The target was a DUF1499 domain-containing protein from Alphaproteobacteria, possibly one domain of it: MDFKTFKLTRKPNQFLIAPEGHCQNATPHAAPKTYSVDAQKLEDTFADVALAEPRVTRKQADDGQREFVQRSALMRFPDTITFEAMDLGDGSSTFAIYSRSKVGHSDLGVNRKRIESWLKKLDAALT

The starting binder was a 113-residue nanobody: QVQLQESGGGLVQAGGSLRLSCAASGNISSLGFMGWYRQAPGKEREFVAAIFGSGYINYADSVKGRFTISRDNAKNTVYLQMNSLKPEDTAVYYCASNGGDYWGQGTQVTVSS

Here is the predicted structure of the unmutated complex.
């Protein structure tokens, strides 16, 4: 996906974290933190965290991105998670992440809670 | 560039135990994460347990309290101690690293009722 040009829908079934200026046609719901590792390490560690979650599969993604699908336990509804890490030029890195549902109008906060949970695990995996 | 080899699978009665090993070789200087996954016939592969370079450990809910993951850095080997085995644990068990870039060939675990 293209974080620079994509637009958020009006549905409350998505959550976006991105650096200021990274998304030109979408307003992020929150800002990312910075990590003391390079973008490759951050991206690889995020993939490890995502694949250690229940019902997660890896998708083919654009260069510099990792993409995953998590299906709900009962109905198998797919949510898509796209992660993009970027170097800050000093050996540190930051990220953009977008989590969204393919079906339904409301996700009852699932996409936000997923991102918060997975980022907490990412922090633990990097300490 | 990295080779992963599982061992320790076999046939065991329900309630029994097995210990799986995953030995890493090749260019392993970049390895930090080692994970166990399993796939039963006709089902999707599922996460079982993982250990991260930091020492952080994560378990699938279905195996918590029964399975224990550990690492021997001197041998570049990760272990999965599987206790209180159930027929539902029957699967091919795989180890993986680096966000799923490297996978072993798998070891069969069969739990008879």
């Amino acid at each position: 996906m293209d974080f620079k040009t994509f637009k958020l829908t009006r549905k409350p079934n998505q959550f976006l974290i991105a650096p200021e200026g990274h998304c030109q046609n979408a307003t992020p719901h929150a800002a990312p933190k910075t990590y003391s590792v390079d973008a490759q390490k951050l991206e690889d560690t995020f993939a490890d965290v995502a694949l250690a979650e229940p019902r997660v599969t890896r998708k083919q993604a654009d260069d510099g991105q990792r993409e995953f699908v998590q299906r709900s336990a009962l109905m198998r509804f797919p949510d898509t998670i796209t992660f993009e890490a970027m170097d800050l030029g000093d050996g540190s890195s930051t990220f953009a992440i977008y989590s969204r549902s393919k079906v339904g109008h409301s996700d009852l906060g699932v996409n936000r809670k997923r991102i918060e949970s997975w980022l907490k695990k990412l922090d633990a995996a990097l300490t | 560039q990295v080779q992963l080899q599982e061992s320790g699978g076999g046939l065991v009665q329900a309630g029994g135990s097995l210990r799986l090993s995953c030995a890493a070789s090749g260019n392993i200087s970049s390895l930090g994460f080692m994970g166990w996954y399993r796939q039963a016939p006709g089902k999707e592969r599922e996460f079982v347990a993982a250990i991260f370079g930091s020492g952080y450990i994560n378990y699938a809910d279905s195996v918590k309290g029964r399975f224990t993951i550990s690492r021997d850095n001197a041998k570049n080997t990760v272990y999965l101690q599987m206790n209180s085995l159930k027929p539902e644990d029957t699967a091919v068990y795989y180890c993986a690293s680096n966000g799923g870039d490297y996978w072993g060939q798998g070891t069969q675990v069969t739990v008879s009722s």

Numbering is sequential along each chain, not an antibody scheme. All structures and outcomes here were computed, and none was measured in an experiment.

The nanobody lay across the target helix bearing D48, V49, L51 and A52, covering it with F33 of CDR1, F52 of CDR2 and the framework's Y37 and F47. In CDR2, F52, S54 and Y56 reached a helical patch at target A124 and A125, while N58 hydrogen-bonded to the backbone of target A52. In CDR3, the G99 backbone bonded to target D48 and R58. Salt bridges joined binder D101 to target R58 and binder E44 to target R76. Each step was compared with the reference, the best design up to that point.

## Step 1: F52R/D101N

Here F52R/D101N was examined, and predicted binding was diminished. The pair removed a ring packed on target D48, V49 and A125, along with the charge that paired with target R58. No reliable pose emerged, and either mutation could have been responsible.

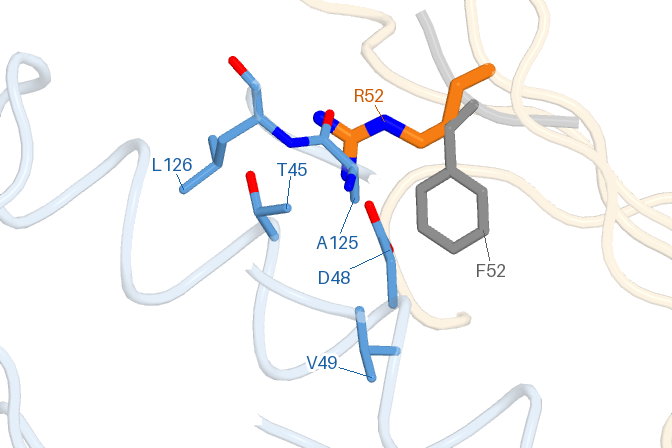
F52R laid onto the earlier pose near target D48, V49 and A125, with the old side chain gray, the new one orange and target residues blue. These views use one predicted model apiece and draw its polar contacts as dashes; the text follows the consensus of the predictions, so the two can differ.

## Step 2: F52P

F52P raised a flag for a predicted affinity loss. The variant could not be placed with confidence. Proline probably could not span the target's V49 and A125 as phenylalanine had, and may also have strained CDR2.

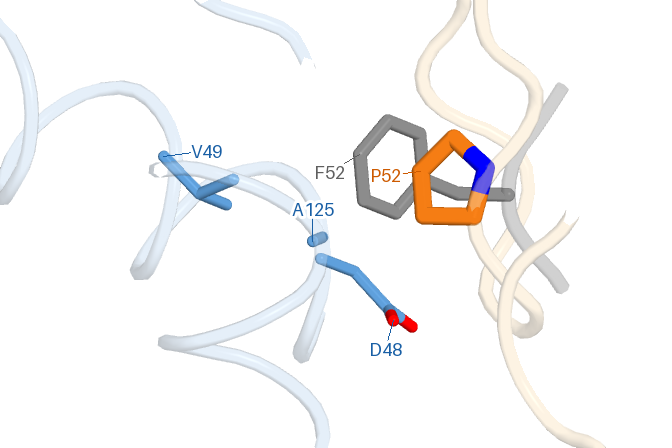
F52P with target D48, V49 and A125.

## Step 3: F52E/D101E

With F52E/D101E introduced, the computed verdict was impairment. Position 101 stayed acidic, but position 52 traded its ring for a negative charge near target D48. That seemed the likelier problem, though the mutations were not separated and the pose was uncertain.

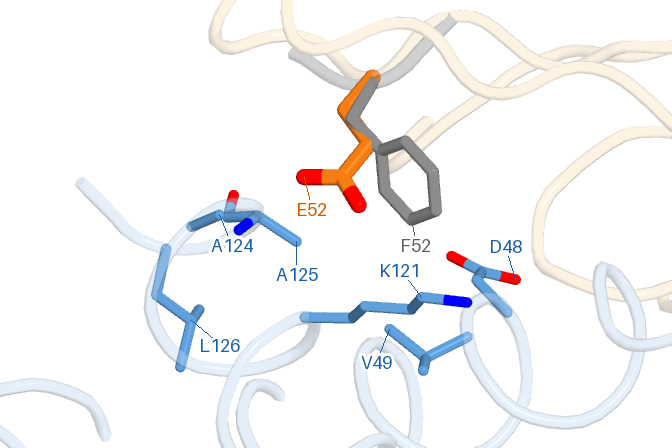
F52E laid onto the earlier pose near target D48, V49 and A125.

## Step 4: S54Y

Given S54Y, the binder was expected to bind worse. Serine had hydrogen-bonded to the backbone of target A124. Tyrosine, which gave no dependable pose, was perhaps too bulky for that close approach.

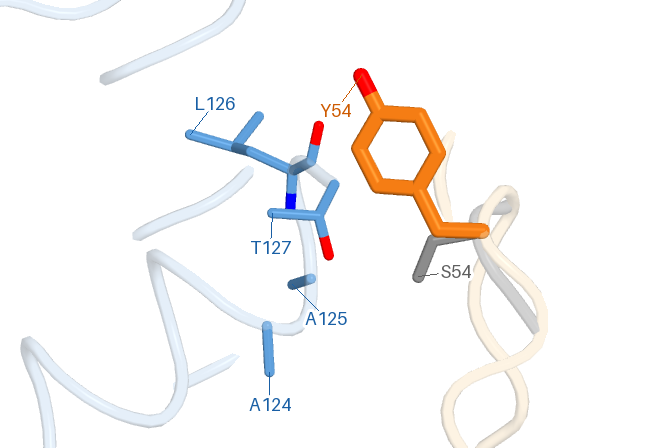
S54Y laid onto the earlier pose beside target A124 to T127.

## Step 5: N58G

N58G put predicted binding below the reference. Glycine left no side chain to meet target A52, and the model found no convincing arrangement. Lost contact or a looser CDR2 could explain this.

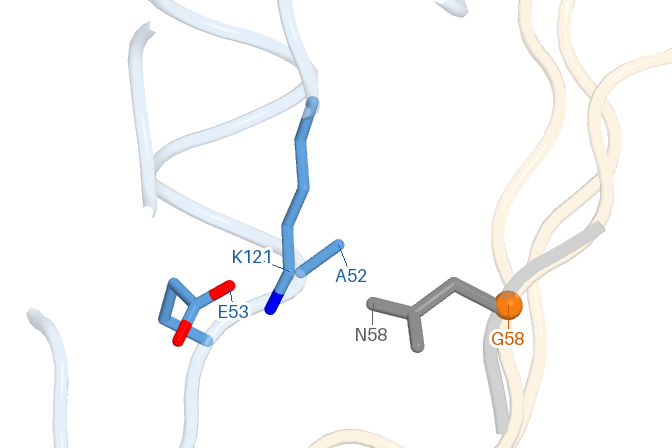
N58G with target A52, E53 and K121.

## Step 6: S54D/G100K

The modelled interaction with the S54D/G100K variant suffered, and its pose was unresolved. Aspartate cannot normally donate a hydrogen bond to backbone carbonyls such as that of target A124. Lysine brought positive charge where glycine had grazed target L51 and R58. Either could have hurt.

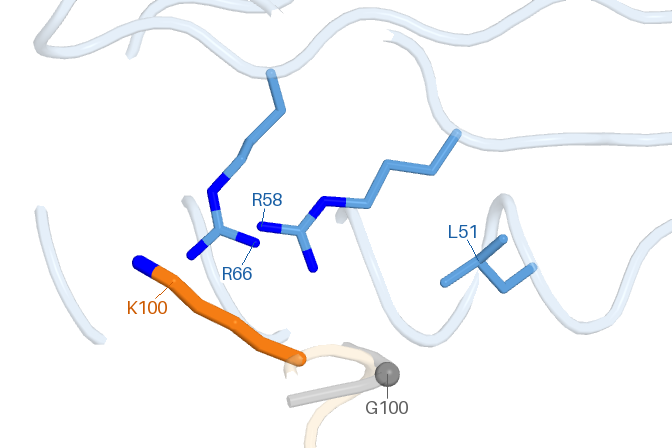
G100K laid onto the earlier pose near target L51, R58 and R66.

## Step 7: N98G

When N98G was examined, predicted binding was enhanced, and it became the reference. Both residues only brushed target D48, so the contacts did not explain the gain. Glycine may have let CDR3 settle more easily.

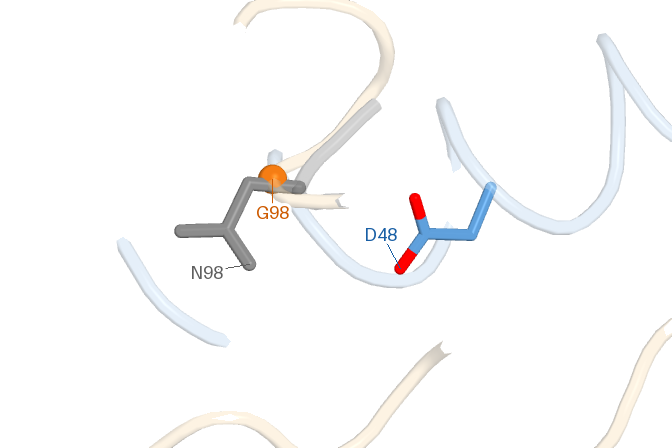
N98G beside target D48.

## Step 8: S54N/G100F

S54N/G100F was flagged for a predicted affinity gain, and both mutations were kept. Asparagine preserved the bonds that serine made in the reference to the backbone of target A124 and A125. Phenylalanine rested against target L51, which glycine had scarcely reached. This hydrophobic contact was a plausible cause, but neither mutation was tested alone.

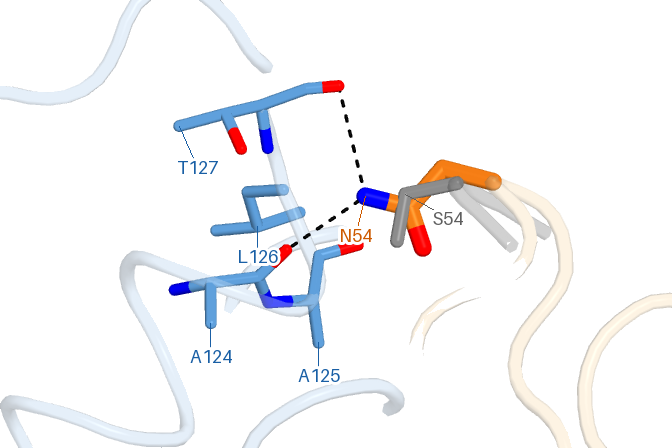
S54N with target A124 to T127.

## Step 9: G99E

For G99E, the computed verdict was severe impairment, with no trustworthy pose. The glycine backbone had bonded to target D48 and R58. A side chain probably crowded that approach, and an acidic one may also have repelled D48.

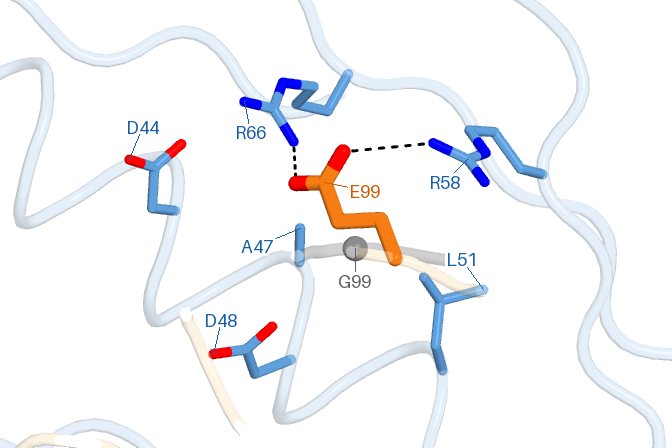
G99E among target D44, D48, R58 and R66.

## Step 10: D101R

With D101R, the binder was expected to bind better, and the mutation was carried forward. Aspartate had paired with target R58. Arginine instead formed a salt bridge with target D44 and packed on Q40, despite the like charge of R66 nearby.

Backbone bonds appeared from binder S30, G98 and G99 to target K41, D48 and R66 respectively, while CDR2 lost some packing. The charge reversal apparently shifted the wider fit.

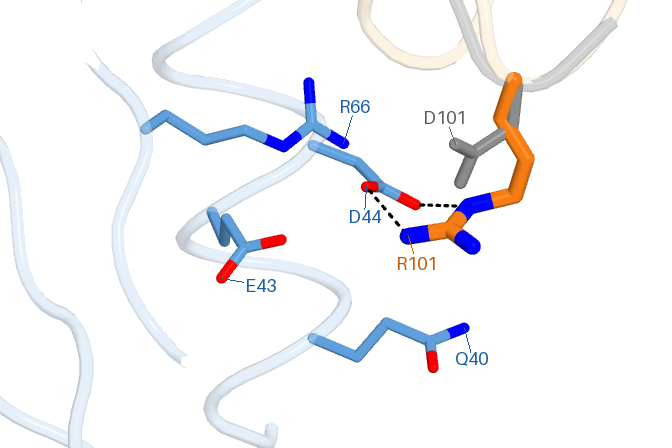
D101R near target Q40, D44 and R66, with the old binder laid onto the new pose.

## Step 11: F33A

F33A left predicted binding about level with the reference and was not adopted. Alanine still touched target D48 but no longer A52. Extra packing by binder F52 and N54 may have offset losses at Y37 and F100, so the ring seemed dispensable.

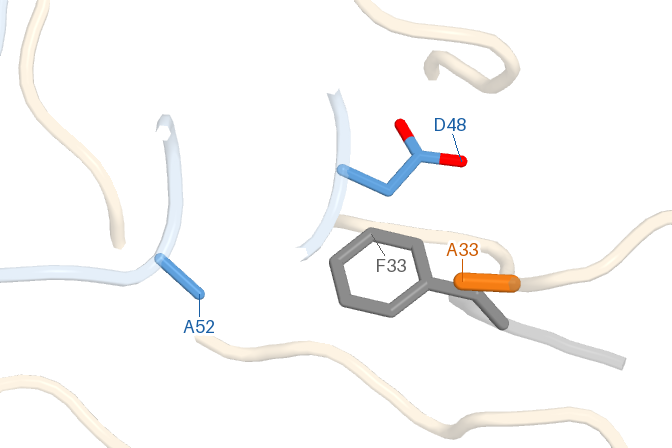
F33A with target D48 and A52.

## Step 12: F33W/G98R

The modelled interaction with the F33W/G98R variant suffered badly, and no credible pose remained. Both mutations added bulk near target D48, where F33 had packed and the G98 backbone had bonded. Crowding was plausible but could not be assigned to either.

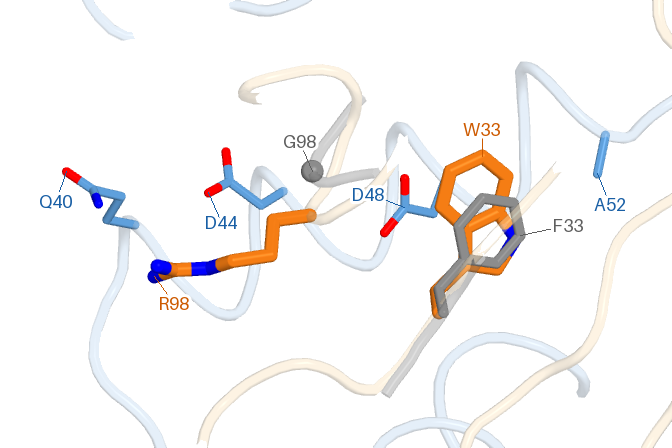
F33W/G98R laid onto the earlier pose near target Q40, D44, D48 and A52.

## Step 13: R101W

On examination of R101W, predicted binding was greatly diminished. Tryptophan could not replace the salt bridge to target D44, and the variant was not reliably placed. Size alone evidently did not substitute for arginine's charge and flexibility.

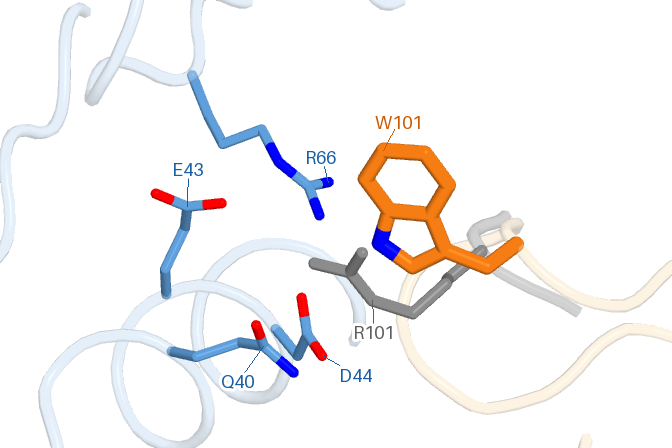
R101W laid onto the earlier pose near target Q40, D44 and R66.

## Step 14: F33A/F100R

F33A/F100R drew a flag for a large predicted affinity loss, with an indeterminate pose. Since F33A alone had been neutral, suspicion fell on F100R. It replaced a ring lying on target L51 and R58 with a charge likely to repel that arginine.

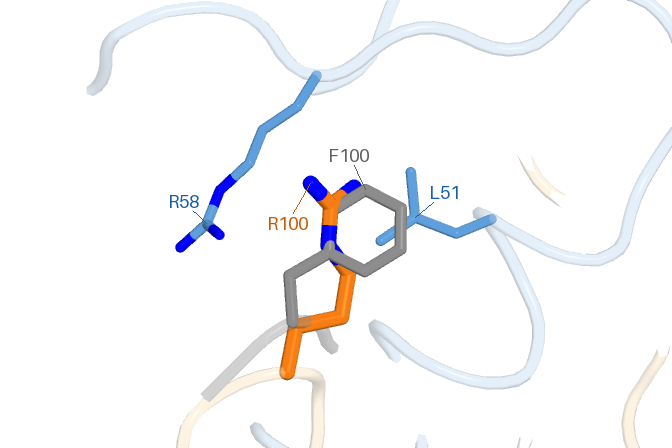
F100R with target L51 and R58.

## Step 15: G98Y

Once G98Y was introduced, the computed verdict was marked impairment. Tyrosine only skimmed target D44 and D48, and the backbone bond to D48 disappeared. Binder S30 also lost target K41, and R101 lost Q40. A new salt bridge from binder D61 to target R55 did not compensate, suggesting that the ring had unseated CDR3.

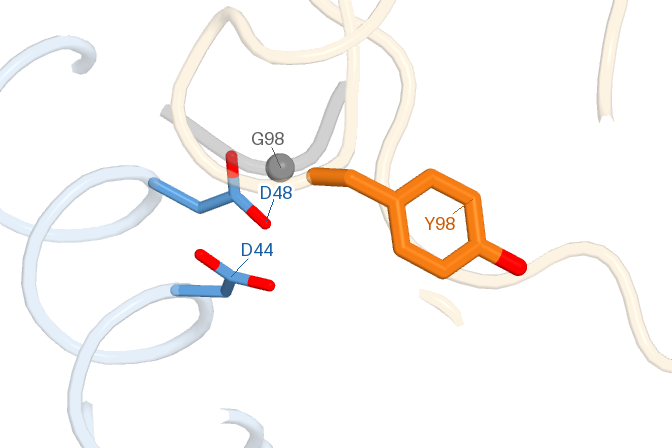
G98Y with target D44 and D48.

## Step 16: N58I

Given N58I, the binder was predicted to bind better, and this became the reference. Isoleucine packed on target A52 instead of bonding to its backbone. Binder F52 gained target T45 and D48, and N54 bonded to A125, although S30, F33 and G98 each lost contact with a partner. Together with N58G, this suggested that filling the space mattered more than the hydrogen bond.

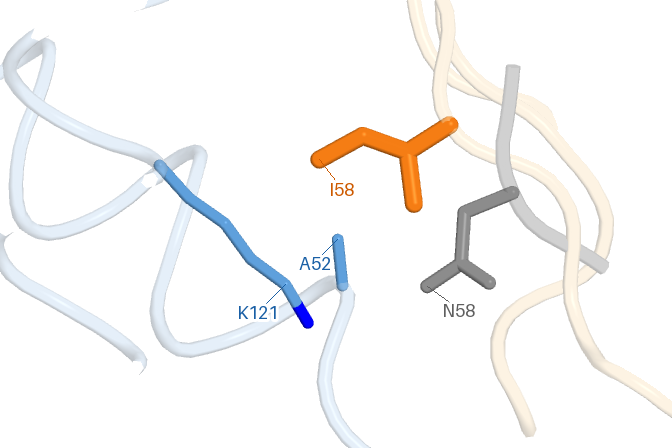
N58I with target A52 and K121.

## Step 17: F100E

F100E put predicted binding far below the reference. Phenylalanine had covered target A47, D48 and L51, whereas glutamate reached only L51. Reduced packing and an acid close to D48 were the likely costs.

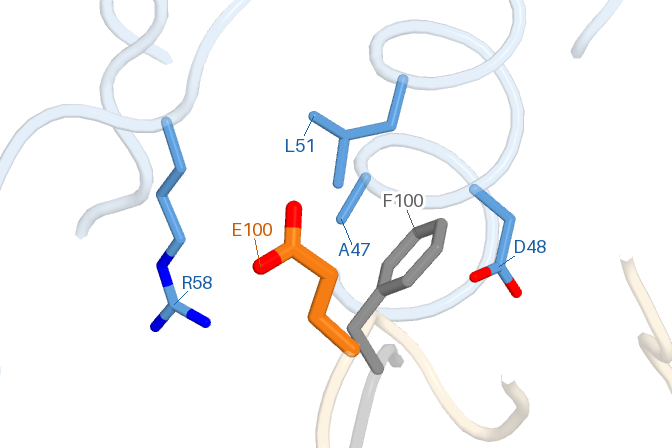
F100E with target A47, D48, L51 and R58.

## Step 18: G99A

The modelled interaction with the G99A variant suffered heavily. Alanine touched target D44, but the backbone bonds to D48 and R66 vanished, and binder F100 lost target A47. Even a methyl group seemed too much here, pointing to glycine's small size or backbone freedom as the requirement.

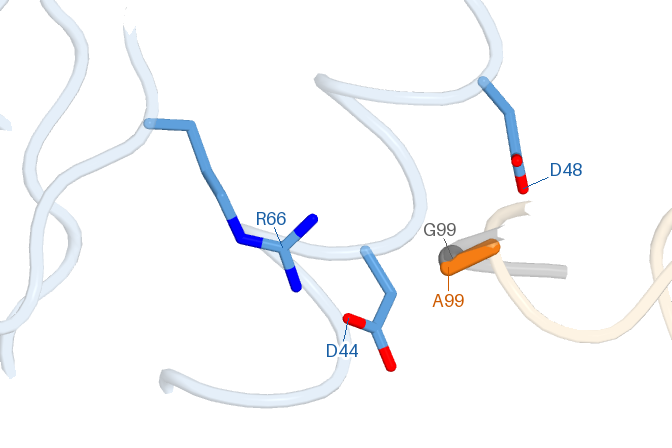
G99A with target D44, D48 and R66.

## The resulting design

The best design came from step 16 and carried S54N/N58I/N98G/G100F/D101R. Its predicted binding was far better than at the start, and its modelled interface was confident.

Its sequence was: QVQLQESGGGLVQAGGSLRLSCAASGNISSLGFMGWYRQAPGKEREFVAAIFGNGYIIYADSVKGRFTISRDNAKNTVYLQMNSLKPEDTAVYYCASGGFRYWGQGTQVTVSS

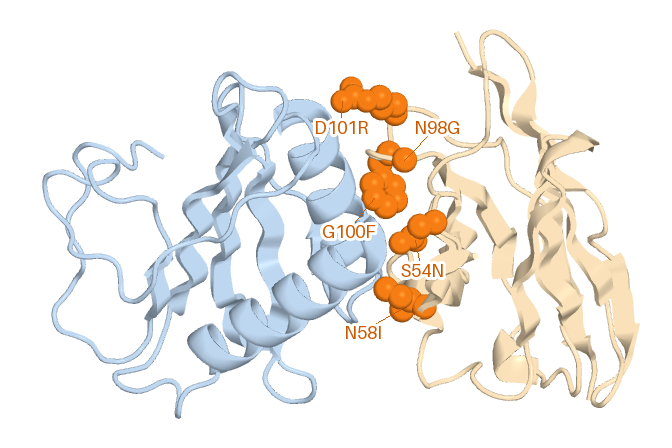
The final complex, with the target pale blue, the binder pale orange and the side chains that differ from the start as orange spheres.

## What the target wants

The predictions favored hydrophobic cover along the target helix from T45 to A52, supplied by aromatic rings at binder positions 52 and 100 and isoleucine at 58. Framework Y37, F47 and E44 also held contacts but were never varied, while position 33 tolerated alanine.

In CDR3, the predictions favored glycine at 98 and 99, with the backbone of 99 bonding to target D48 and R66, and arginine at 101 to pair with target D44. A small neutral hydrogen-bond donor appeared to suit binder position 54, against the target backbone around A124.

The predictions argued against larger residues at 98 or 99, either charge at 100, bulky aromatics at 54 or 101, glycine at 58, and giving up the ring at 52.